# Reading a binder one substitution at a time: a LexA-family target

The surface covered here has three main parts. A loop, Leu133 to Leu138, offers mostly nonpolar side chains. Beside it runs a strand, Phe229 to Ser234. The third part is a long helix whose Leu247, Val251, Leu254, Val258 and Met262 form a greasy stripe, with charged Arg259 and Glu265 near its far end.

The target is a LexA family transcriptional regulator from Bacteroidota. The binder is a 73-residue miniprotein: its second strand pairs with the target's strand, and its helix lies against the target's helix. Nobody has measured binding here; structures and outcomes alike come from a structure prediction model.

Target sequence: MSYFKLNLKTLRKHKSLSQSALSDELSLTRSTLSAYENGSAEPNFKTLMRISDFFKVNIDRLLRQDMSKLTDLELKKIEEGYDVDLRGKHLRILATTVDHDNNEQIELVPTEAKAGYTAGYSDPEFISELPRLSLPFLDQNRKHRVFPISGDSMPPIPHGSLVIGEYLDDWSQLNERQPYIVVTREDGIVLKNIVDRVTKDGVLELHSTNPEYESYEVHIKDVLEIWRFVHFISKDIPDHNLNNAELSKQVSLLQRDVRKLMDKEK

Starting binder, the first current lead: MRVVFSPAAIEIEGIDGEPLYLFILSSFDEISFVLLNPDGDWFEVSVPRSTPLDEILEALAEGMLEFYRRRRR

Here is the predicted structure of the unmutated complex.
Amino acid sequence: MSYFKLNLKTLRKHKSLSQSALSDELSLTRSTLSAYENGSAEPNFKTLMRISDFFKVNIDRLLRQDMSKLTDLELKKIEEGYDVDLRGKHLRILATTVDHDNNEQIELVPTEAKAGYTAGYSDPEFISELPRLSLPFLDQNRKHRVFPISGDSMPPIPHGSLVIGEYLDDWSQLNERQPYIVVTREDGIVLKNIVDRVTKDGVLELHSTNPEYESYEVHIKDVLEIWRFVHFISKDIPDHNLNNAELSKQVSLLQRDVRKLMDKEK
Amino acid sequence: MRVVFSPAAIEIEGIDGEPLYLFILSSFDEISFVLLNPDGDWFEVSVPRSTPLDEILEALAEGMLEFYRRRRR
Repeated sequence: MSYFKLNLKTLRKHKSLSQSALSDELSLTRSTLSAYENGSAEPNFKTLMRISDFFKVNIDRLLRQDMSKLTDLELKKIEEGYDVDLRGKHLRILATTVDHDNNEQIELVPTEAKAGYTAGYSDPEFISELPRLSLPFLDQNRKHRVFPISGDSMPPIPHGSLVIGEYLDDWSQLNERQPYIVVTREDGIVLKNIVDRVTKDGVLELHSTNPEYESYEVHIKDVLEIWRFVHFISKDIPDHNLNNAELSKQVSLLQRDVRKLMDKEK
Repeated sequence: MRVVFSPAAIEIEGIDGEPLYLFILSSFDEISFVLLNPDGDWFEVSVPRSTPLDEILEALAEGMLEFYRRRRR
């Protein structure tokens, strides 16, 4: 069984072509094209190659992947040649809620949802059920999400930290000078520095800032999402001997002193 | 519409009973402090990670002063 008839229709509609228009482009009659789309006929190999060339979709994908489940963005990326993981680019559909105009509400992946995220990241219902943070100080033109990070592989970031990530839609922009949240099939959500080896041998090399951890490779097809590290959120001032309650007291005292100064300025 | 309280923020008792929400946002090089009120008005102070606590508190005080001055008009 192949997905050819479904994919042909999907690709035609993506280009906004009628059956007549597409049949003209492929040197087919409209009735022949209609038969391909309803499954009453199949193209010969020459015709299949012309279809593959016209849509810029390799024959393996045209026959074996259900492309009717892809978004318009994913289809556009396939047309641009992003259908091979070895090129170091990966288009990912960012699942997000259809919501009001409030760009200040950012999804938080809580610790209990961490294990399910690798299956749920592309499911709008899963994403819509995540708790949200109101972080109005972040750049509203960029998509952010907050992730729990486990382990001690990335000092100074403590185990269990919440990390703010900025969505990376073009993986060719990876650089070695900043860390990333990487969502992988096997290891889930991790925070690492990345050495991009995709054009050489199809992998990302993941490095820890903790020297006790060895670097390792992840094949690009096993990478689900990449988010640029922005901040980690702390409950205490890092590297200081001051807990939450003491910090709250100090800030409250500052507020009183500032109010007094403001009152004197009148 | 008021800002939804975040579990990641430290709630601080403000003057006249109005709460303030403090986020401590760290990077590898800097610490940023963001204070916001329930109405969503906020200010941010960033310092190098090595900054002593007394200098952090001074920077926060300066930021608070500027923040309240802006709201007076």

## 1. D41N, E44R and I56K

Q: Could you say whether the binder attaches to the target better than before after D41N and E44R in strand 4 and I56K in the helix?

A: Yes, it is predicted to attach better, and this becomes the current lead. Ile56 only brushed the target's Ile237 and His240, while Lys56 hydrogen-bonds to His240. Arg44 now grazes Phe137 and His231; Asn41, like Asp41, touches nothing steadily. A polar lysine probably suits this polar edge better than isoleucine, though the three substitutions came together.

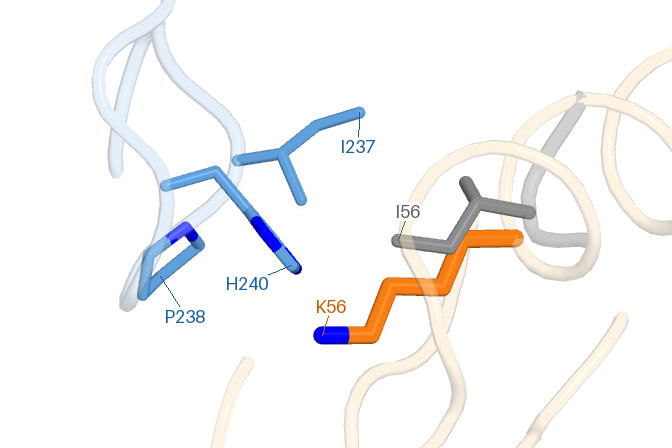
I56K beside target residues Ile237, Pro238 and His240, with the old side chain gray, the new one orange and the target blue. Only one of the repeated predictions is pictured each time, with dashes for its possible hydrogen bonds; the text goes by what most predictions agree on, which may be fewer bonds.

## 2. A8L, I15F, A61K and M64L

Q: Predict the consequence for target engagement of A8L and I15F, both in loops, with A61K and M64L in the helix.

A: Probably stronger engagement, so the current lead changes again. Leu8 reaches the target's Leu108 and keeps Ile233, though it gives up Leu133. Phe15 covers Gln255, Val258 and Arg259, Lys61 stays against Leu254, and Leu64 swaps Gln255 for Leu254. Larger nonpolar side chains at 8 and 15 plausibly help on so greasy a surface.

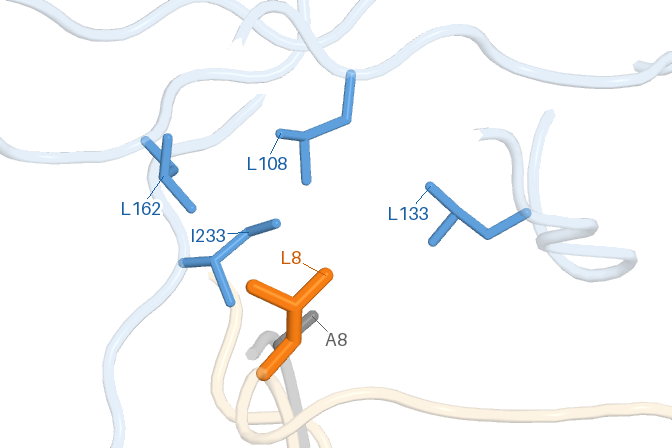
A8L beside target residues Leu108, Leu133, Leu162 and Ile233.

## 3. F23I, I24R and L25E

Q: Label the variant with F23I, I24R and L25E, all in strand 2, as gain, loss or neutral with respect to binding.

A: Loss, and a large one by prediction; the current lead stays. Phe23 had covered the target's Leu135 and Phe137, Ile24 had paired backbone to backbone with Ser234, and Leu25 had nestled against Phe137, His231 and Ile233. The model finds no placement it trusts for the variant, so there are no new contacts to read. Charge at 25, among nonpolar neighbors, is a likely problem, but not an isolated one.

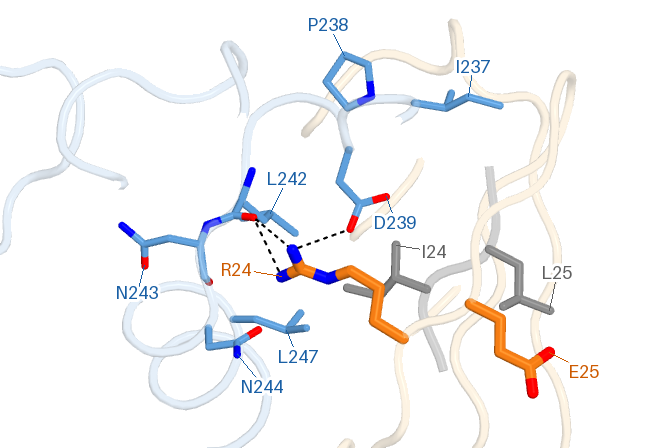
I24R and L25E, with target residues Ile237, Pro238, Asp239, Leu242, Asn243, Asn244 and Leu247.

## 4. S27M, R44V and L60M

Q: Do S27M in a loop, R44V in strand 4 and L60M in the helix weaken or strengthen binding to the target?

A: They are predicted to weaken it greatly, and the current lead stands. Yet Met27 gains packing against the target's His231, and Met60 keeps Leu254. Val44 forms a backbone pair with Leu94, drawing strand 4 toward a different stretch of the target, while Phe23 loses Phe137. These contacts alone do not explain so large a drop.

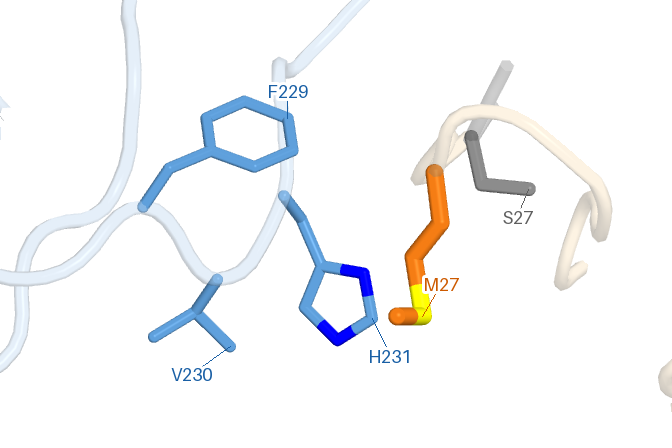
S27M beside target residues Phe229, Val230 and His231.

## 5. I10D, L25Y and T51L

Q: Would the binder attach better than the current lead after I10D in strand 1, L25Y in strand 2 and T51L in a loop?

A: No, it is expected to attach far less well, so the lead is kept. Ile10 had rested on the target's Lys235 and Leu247, Leu25 on Phe137, His231 and Ile233, and Thr51 had merely skimmed His240. The variant has no reliable predicted placement. Tyrosine may be too bulky or too polar for the spot Leu25 filled, but the step cannot separate the three.

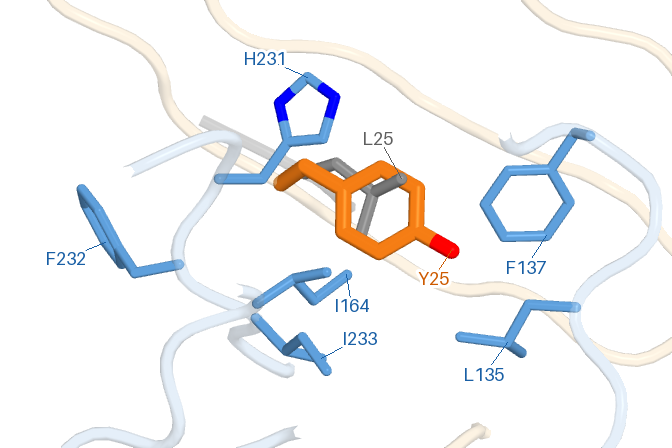
L25Y, laid onto the earlier design's pose, with target residues Leu135, Phe137, Ile164, His231, Phe232 and Ile233.

## 6. V3L, F5L, R44Q and K61Y

Q: Predict the consequence for target engagement of V3L and F5L near the start of the chain, R44Q in strand 4 and K61Y in the helix.

A: Probably no real change, and the lead is not replaced. Leu3 still skims the target's Ser134, while Leu5 and Gln44 lose the faint contacts their predecessors had. Tyr61 keeps Leu254 and adds Asp257 and Val258, but the binder's Arg69 lets go of Met262. Small gains and losses may simply offset each other.

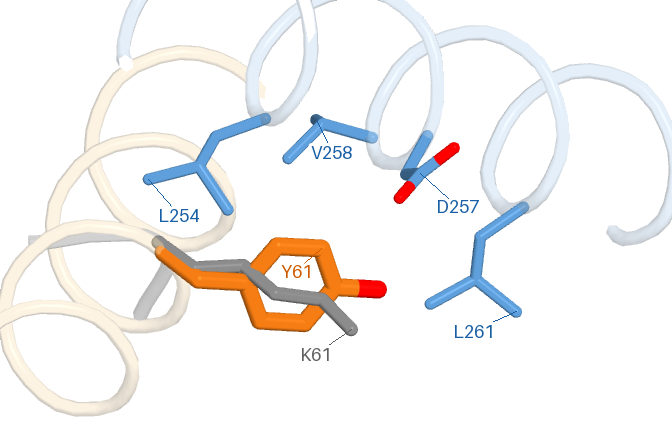
K61Y beside target residues Leu254, Asp257, Val258 and Leu261.

## 7. P7Q, E13D, F15W and R49F

Q: Gain, loss or neutral: P7Q, F15W and R49F in loops, with E13D in strand 1?

A: Neutral, according to the model, and the current lead remains. Gln7 loses the backbone hydrogen bond to the target's Lys235, while Asp13 keeps the one to Gln255. Trp15 holds Arg259 and gains Met262 but drops Gln255 and Val258. Phe49 gives up a salt bridge with Asp239 and covers Pro156, Pro238 and Asp239 instead; aromatic packing on prolines may offset the lost charge pair.

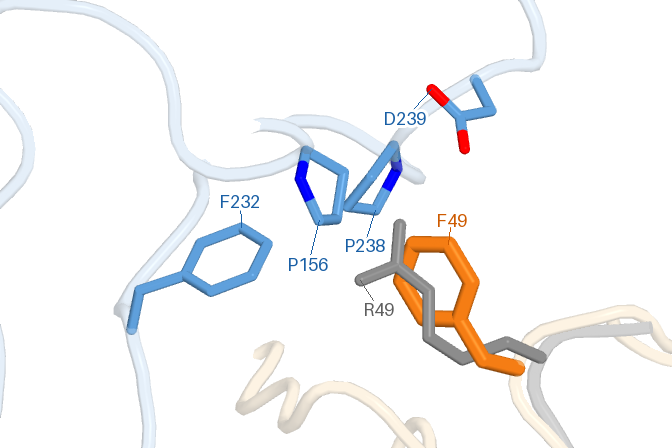
R49F, with the old binder laid onto the new pose, beside target residues Pro156, Phe232, Pro238 and Asp239.

## 8. L8M, I12T, F15Y and L65I

Q: Is binding weakened or strengthened by L8M and F15Y in loops, I12T in strand 1 and L65I in the helix?

A: Weakened, the model predicts, so the lead holds. Met8 trades the target's Leu108 for Leu133. Thr12 keeps Val251 and adds Gln255. Tyr15 hydrogen-bonds to Asp263 but leaves Gln255 and Val258, and Ile65 loses Met262. More polar side chains at 12 and 15 may suit the greasy stripe less well, despite the new hydrogen bond.

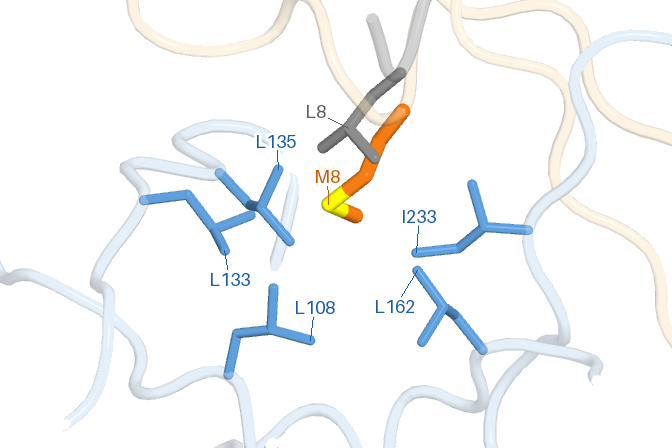
L8M beside target residues Leu108, Leu133, Leu135, Leu162 and Ile233.

## 9. M1G, S27T and K61G

Q: Does the binder attach better than before with M1G at the start of the chain, S27T in a loop and K61G in the helix?

A: Yes, better by prediction, and this is the new current lead. Thr27 settles against the target's Phe229, which Ser27 only skimmed. Gly1 loses faint contacts with Asn103 and Ser134, and Gly61 now just grazes Leu254 and Val258. Threonine's extra methyl group may help at Phe229, although the step does not isolate it.

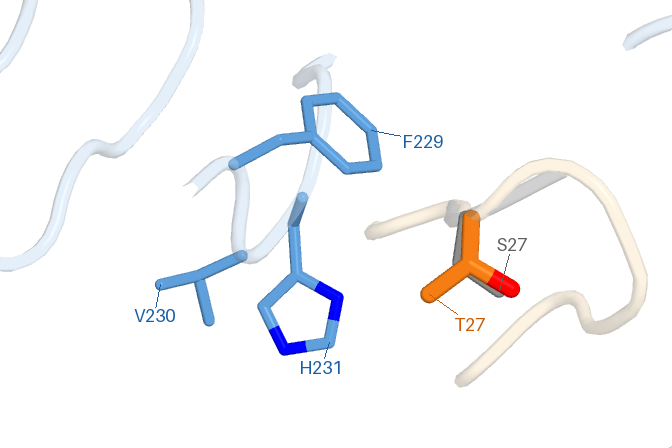
S27T beside target residues Phe229, Val230 and His231.

## 10. L8F, F28Y, L57M and R72M

Q: What should happen to target engagement with L8F and F28Y in loops and L57M and R72M in the helix?

A: Probably weaker engagement, leaving the lead in place. Phe8 gains the target's Leu108 but loses Ile233. Tyr28 keeps all its partners and adds Thr209, and Met57 adds Leu247. Met72 still touches Met262 but cannot form Arg72's salt bridge with Glu265. That lost charge pair is a plausible cost, not a proven one.

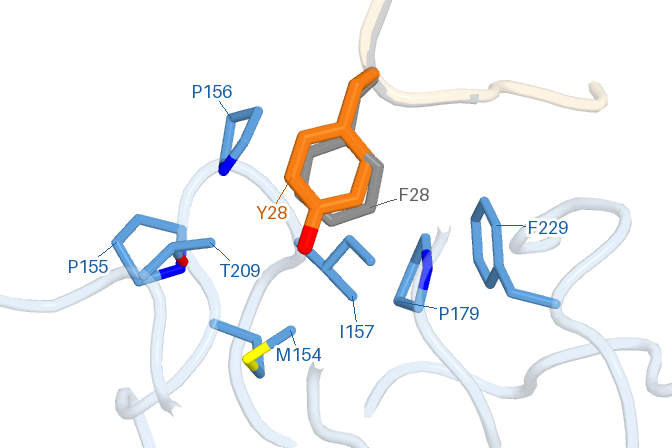
F28Y beside target residues Met154, Pro155, Pro156, Ile157, Pro179, Thr209 and Phe229.

## 11. P7E, G40L and Y68E

Q: How would you label P7E in a loop, G40L in strand 4 and Y68E in the helix: gain, loss or neutral?

A: Gain, as modelled, and the variant becomes the current lead. Leu40 covers the target's Pro136, which Gly40 barely met. Glu7 still skims Lys235, and Glu68 stays against Met262. Elsewhere, Gly1 pairs its backbone with Arg132, and Val3 reaches Leu108 and Pro131. Leucine supplies nonpolar surface that glycine lacks, a likely contributor among several changes.

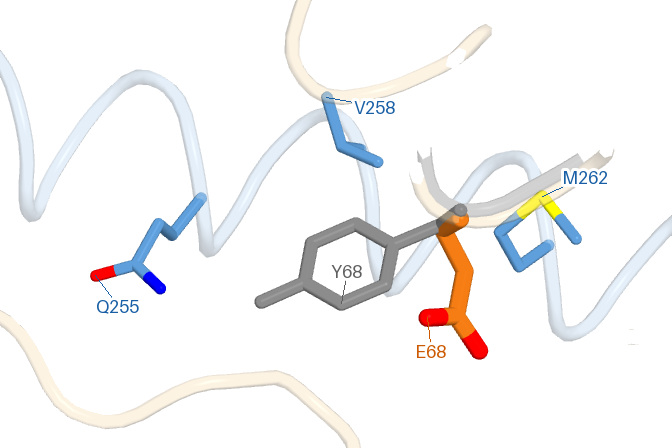
Y68E beside target residues Gln255, Val258 and Met262.

## 12. F5P, L60I and G61K

Q: Do F5P in a loop and L60I and G61K in the helix weaken or strengthen binding?

A: Neither; the prediction is steady, and the lead stays. Pro5 loses the target's Leu133, Ile60 keeps Leu254, and Lys61 leans on Leu254 more firmly than Gly61 did. Leucine and isoleucine are similar in size and greasiness, which probably makes that exchange easy.

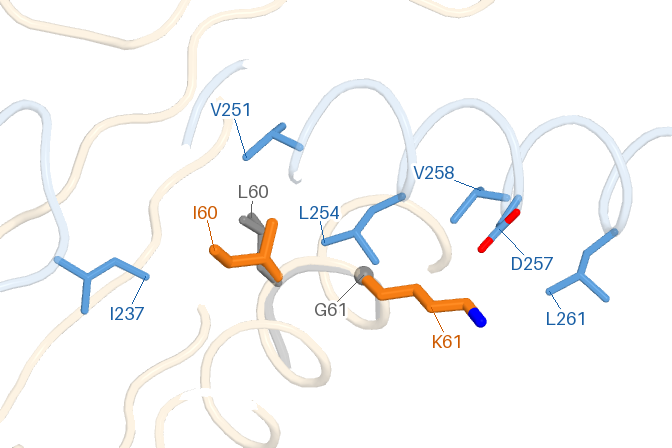
L60I and G61K, with target residues Ile237, Val251, Leu254, Asp257, Val258 and Leu261.

## 13. L8K, R44E and L53Q

Q: Could L8K in a loop, R44E in strand 4 and L53Q in the helix make the binder attach better than the current lead?

A: No, it is predicted to attach far less well, and the lead is unchanged. Lys8 leaves the target's Leu108 and Ile233 for Leu162. Glu44 loses Arg44's light touches, and Gln53 keeps His240 but not Leu242. Gly1 and Val3 also lose contacts near Arg132. Polar side chains at 8 and 53 probably match their nonpolar partners poorly.

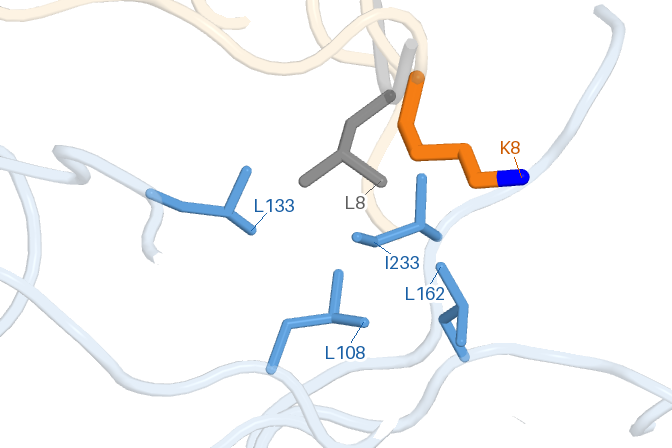
L8K beside target residues Leu108, Leu133, Leu162 and Ile233.

## 14. F15Y, R49K and L60Q

Q: Predict how F15Y and R49K in loops and L60Q in the helix affect target engagement.

A: Probably much weaker engagement, so the lead is retained. Phe15 had covered the target's Gln255, Val258 and Arg259; Arg49 had met Pro156 and bridged to Asp239; Leu60 had rested on Leu254. The variant's placement is too uncertain to give new contacts. Glutamine's polar end is a poor match for Leu254, one possible reason among three.

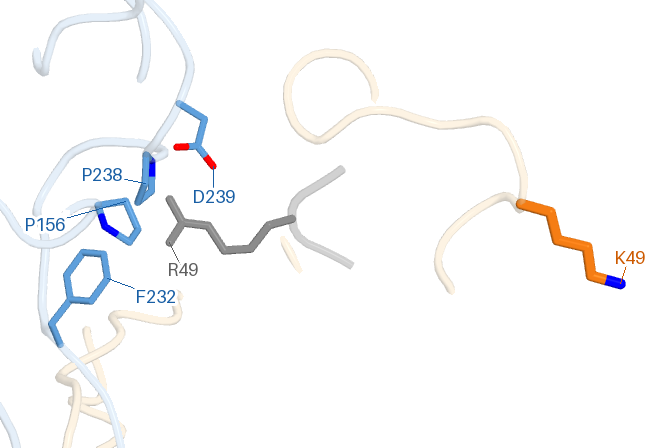
R49K, laid onto the earlier design's pose, with target residues Pro156, Phe232, Pro238 and Asp239.

## 15. I10K, V34A and W42Y

Q: Gain, loss or neutral for binding: I10K in strand 1, V34A in strand 3 and W42Y in strand 4?

A: Neutral, by prediction, and the lead does not change. Lys10 keeps the target's Leu247 and adds hydrogen bonds to Asn244 and Ser248. Ala34 still meets Phe137, and Tyr42 still covers Pro136 and Phe137. Lysine's long chain and charged end probably suit this mixed spot, while Leu8 loses Leu108.

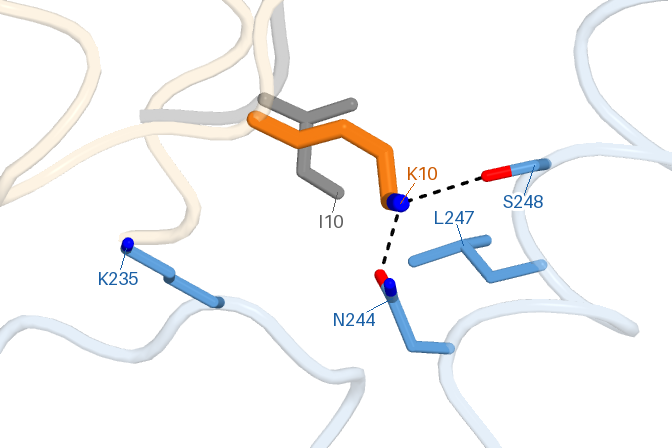
I10K beside target residues Lys235, Asn244, Leu247 and Ser248.

## 16. F5H, A9M and F15L

Q: Do F5H, A9M and F15L, all in loops, strengthen or weaken binding to the target?

A: They weaken it, the model suggests, and the lead stays. Leu15 keeps all of Phe15's partners and adds the target's Met262. His5 loses Leu133, Met9 loses a faint touch on Lys235, and the contacts of Gly1 and Val3 around Arg132 thin out. Since F5P also gave up Leu133 without a clear cost, the contacts leave the cause open.

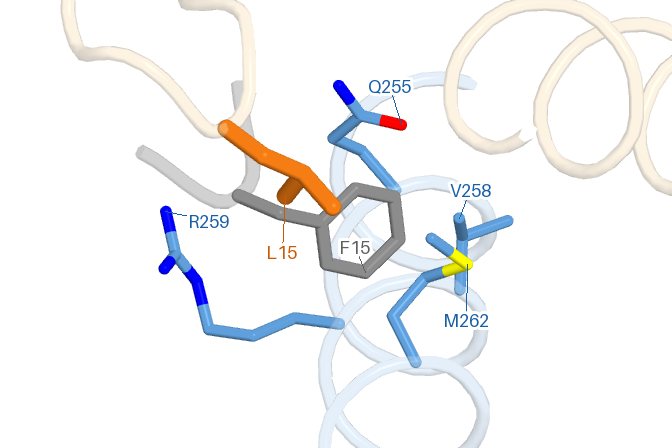
F15L beside target residues Gln255, Val258, Arg259 and Met262.

## 17. V3T, I24N and R44Y

Q: Does the binder attach better than before with V3T in a loop, I24N in strand 2 and R44Y in strand 4?

A: No, far less well by prediction, so the lead is kept. Thr3 loses every steady contact Val3 had with the target's Leu108 and Pro131 to Leu133. Asn24 keeps the backbone pairing with Ser234 and hydrogen-bonds to the backbone of Asp236. Tyr44 pairs with Leu94, as Val44 did. Threonine is more polar than valine, which may loosen that first stretch.

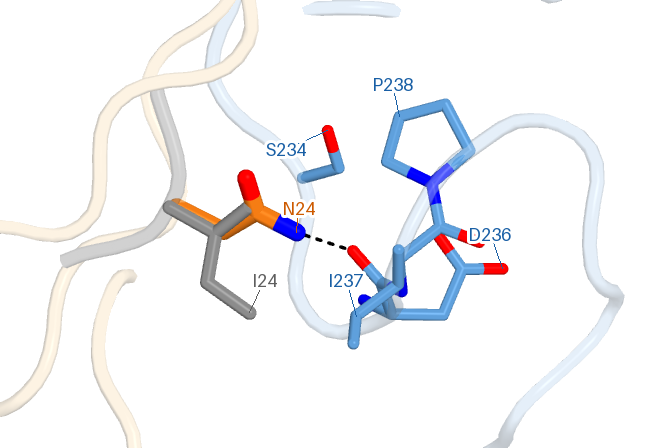
I24N, with the old binder laid onto the new pose, beside target residues Ser234, Asp236, Ile237 and Pro238.

## The design that stands

The best design overall is the lead set at step 11, predicted to be far better than the starting binder.

Final sequence: GRVVFSELAIEIEGFDGEPLYLFILSTFDEISFVLLNPDLNWFRVSVPRSTPLDEKLEALGEGLLEFERRRRR

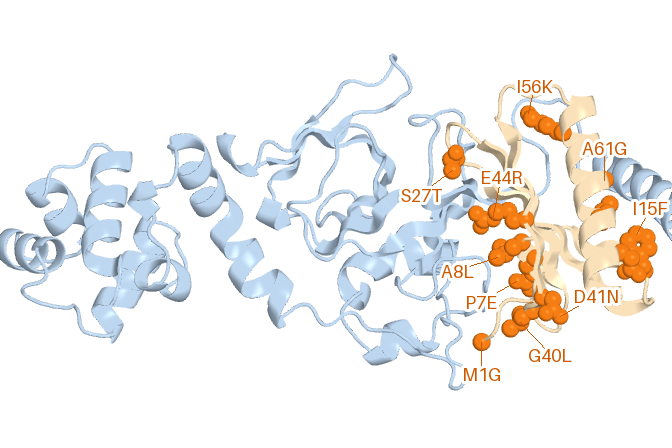
The whole final complex, target pale blue and binder pale orange, with side chains that differ from the start shown as orange spheres.

## What this target wants from a binder

The predictions favor a nonpolar strand 2. Phe23 and Leu25 cover the target's loop and strand, while Ile24 pairs with Ser234. Every step that altered position 24 or 25 fell far behind, though always in company. Beside it, threonine at 27 fits a better-ranked design; the larger methionine appears only in a far weaker one.

Leucine is the favored choice at 8, since methionine, phenylalanine and lysine all came with losses. At 15, a broad aromatic looks best: phenylalanine leads, tryptophan held level, and tyrosine appeared only in weaker variants. Along the helix, position 60 wants leucine or isoleucine against Leu254, while 61 tolerates lysine, tyrosine or glycine.

Polar chemistry belongs at the edges. Lys56 suits His240, Arg69 pairs with Glu265, and Arg49 pairs with Asp239, though phenylalanine also held level at 49. Position 10 accepts isoleucine or lysine. At 44, arginine or glutamine seems safer than valine or tyrosine, which both came with a backbone pairing to Leu94 and large predicted losses. Above all, the predictions advise against putting polar or charged groups where the target offers only greasy partners. Because substitutions were tested in groups, these remain leanings, not rules.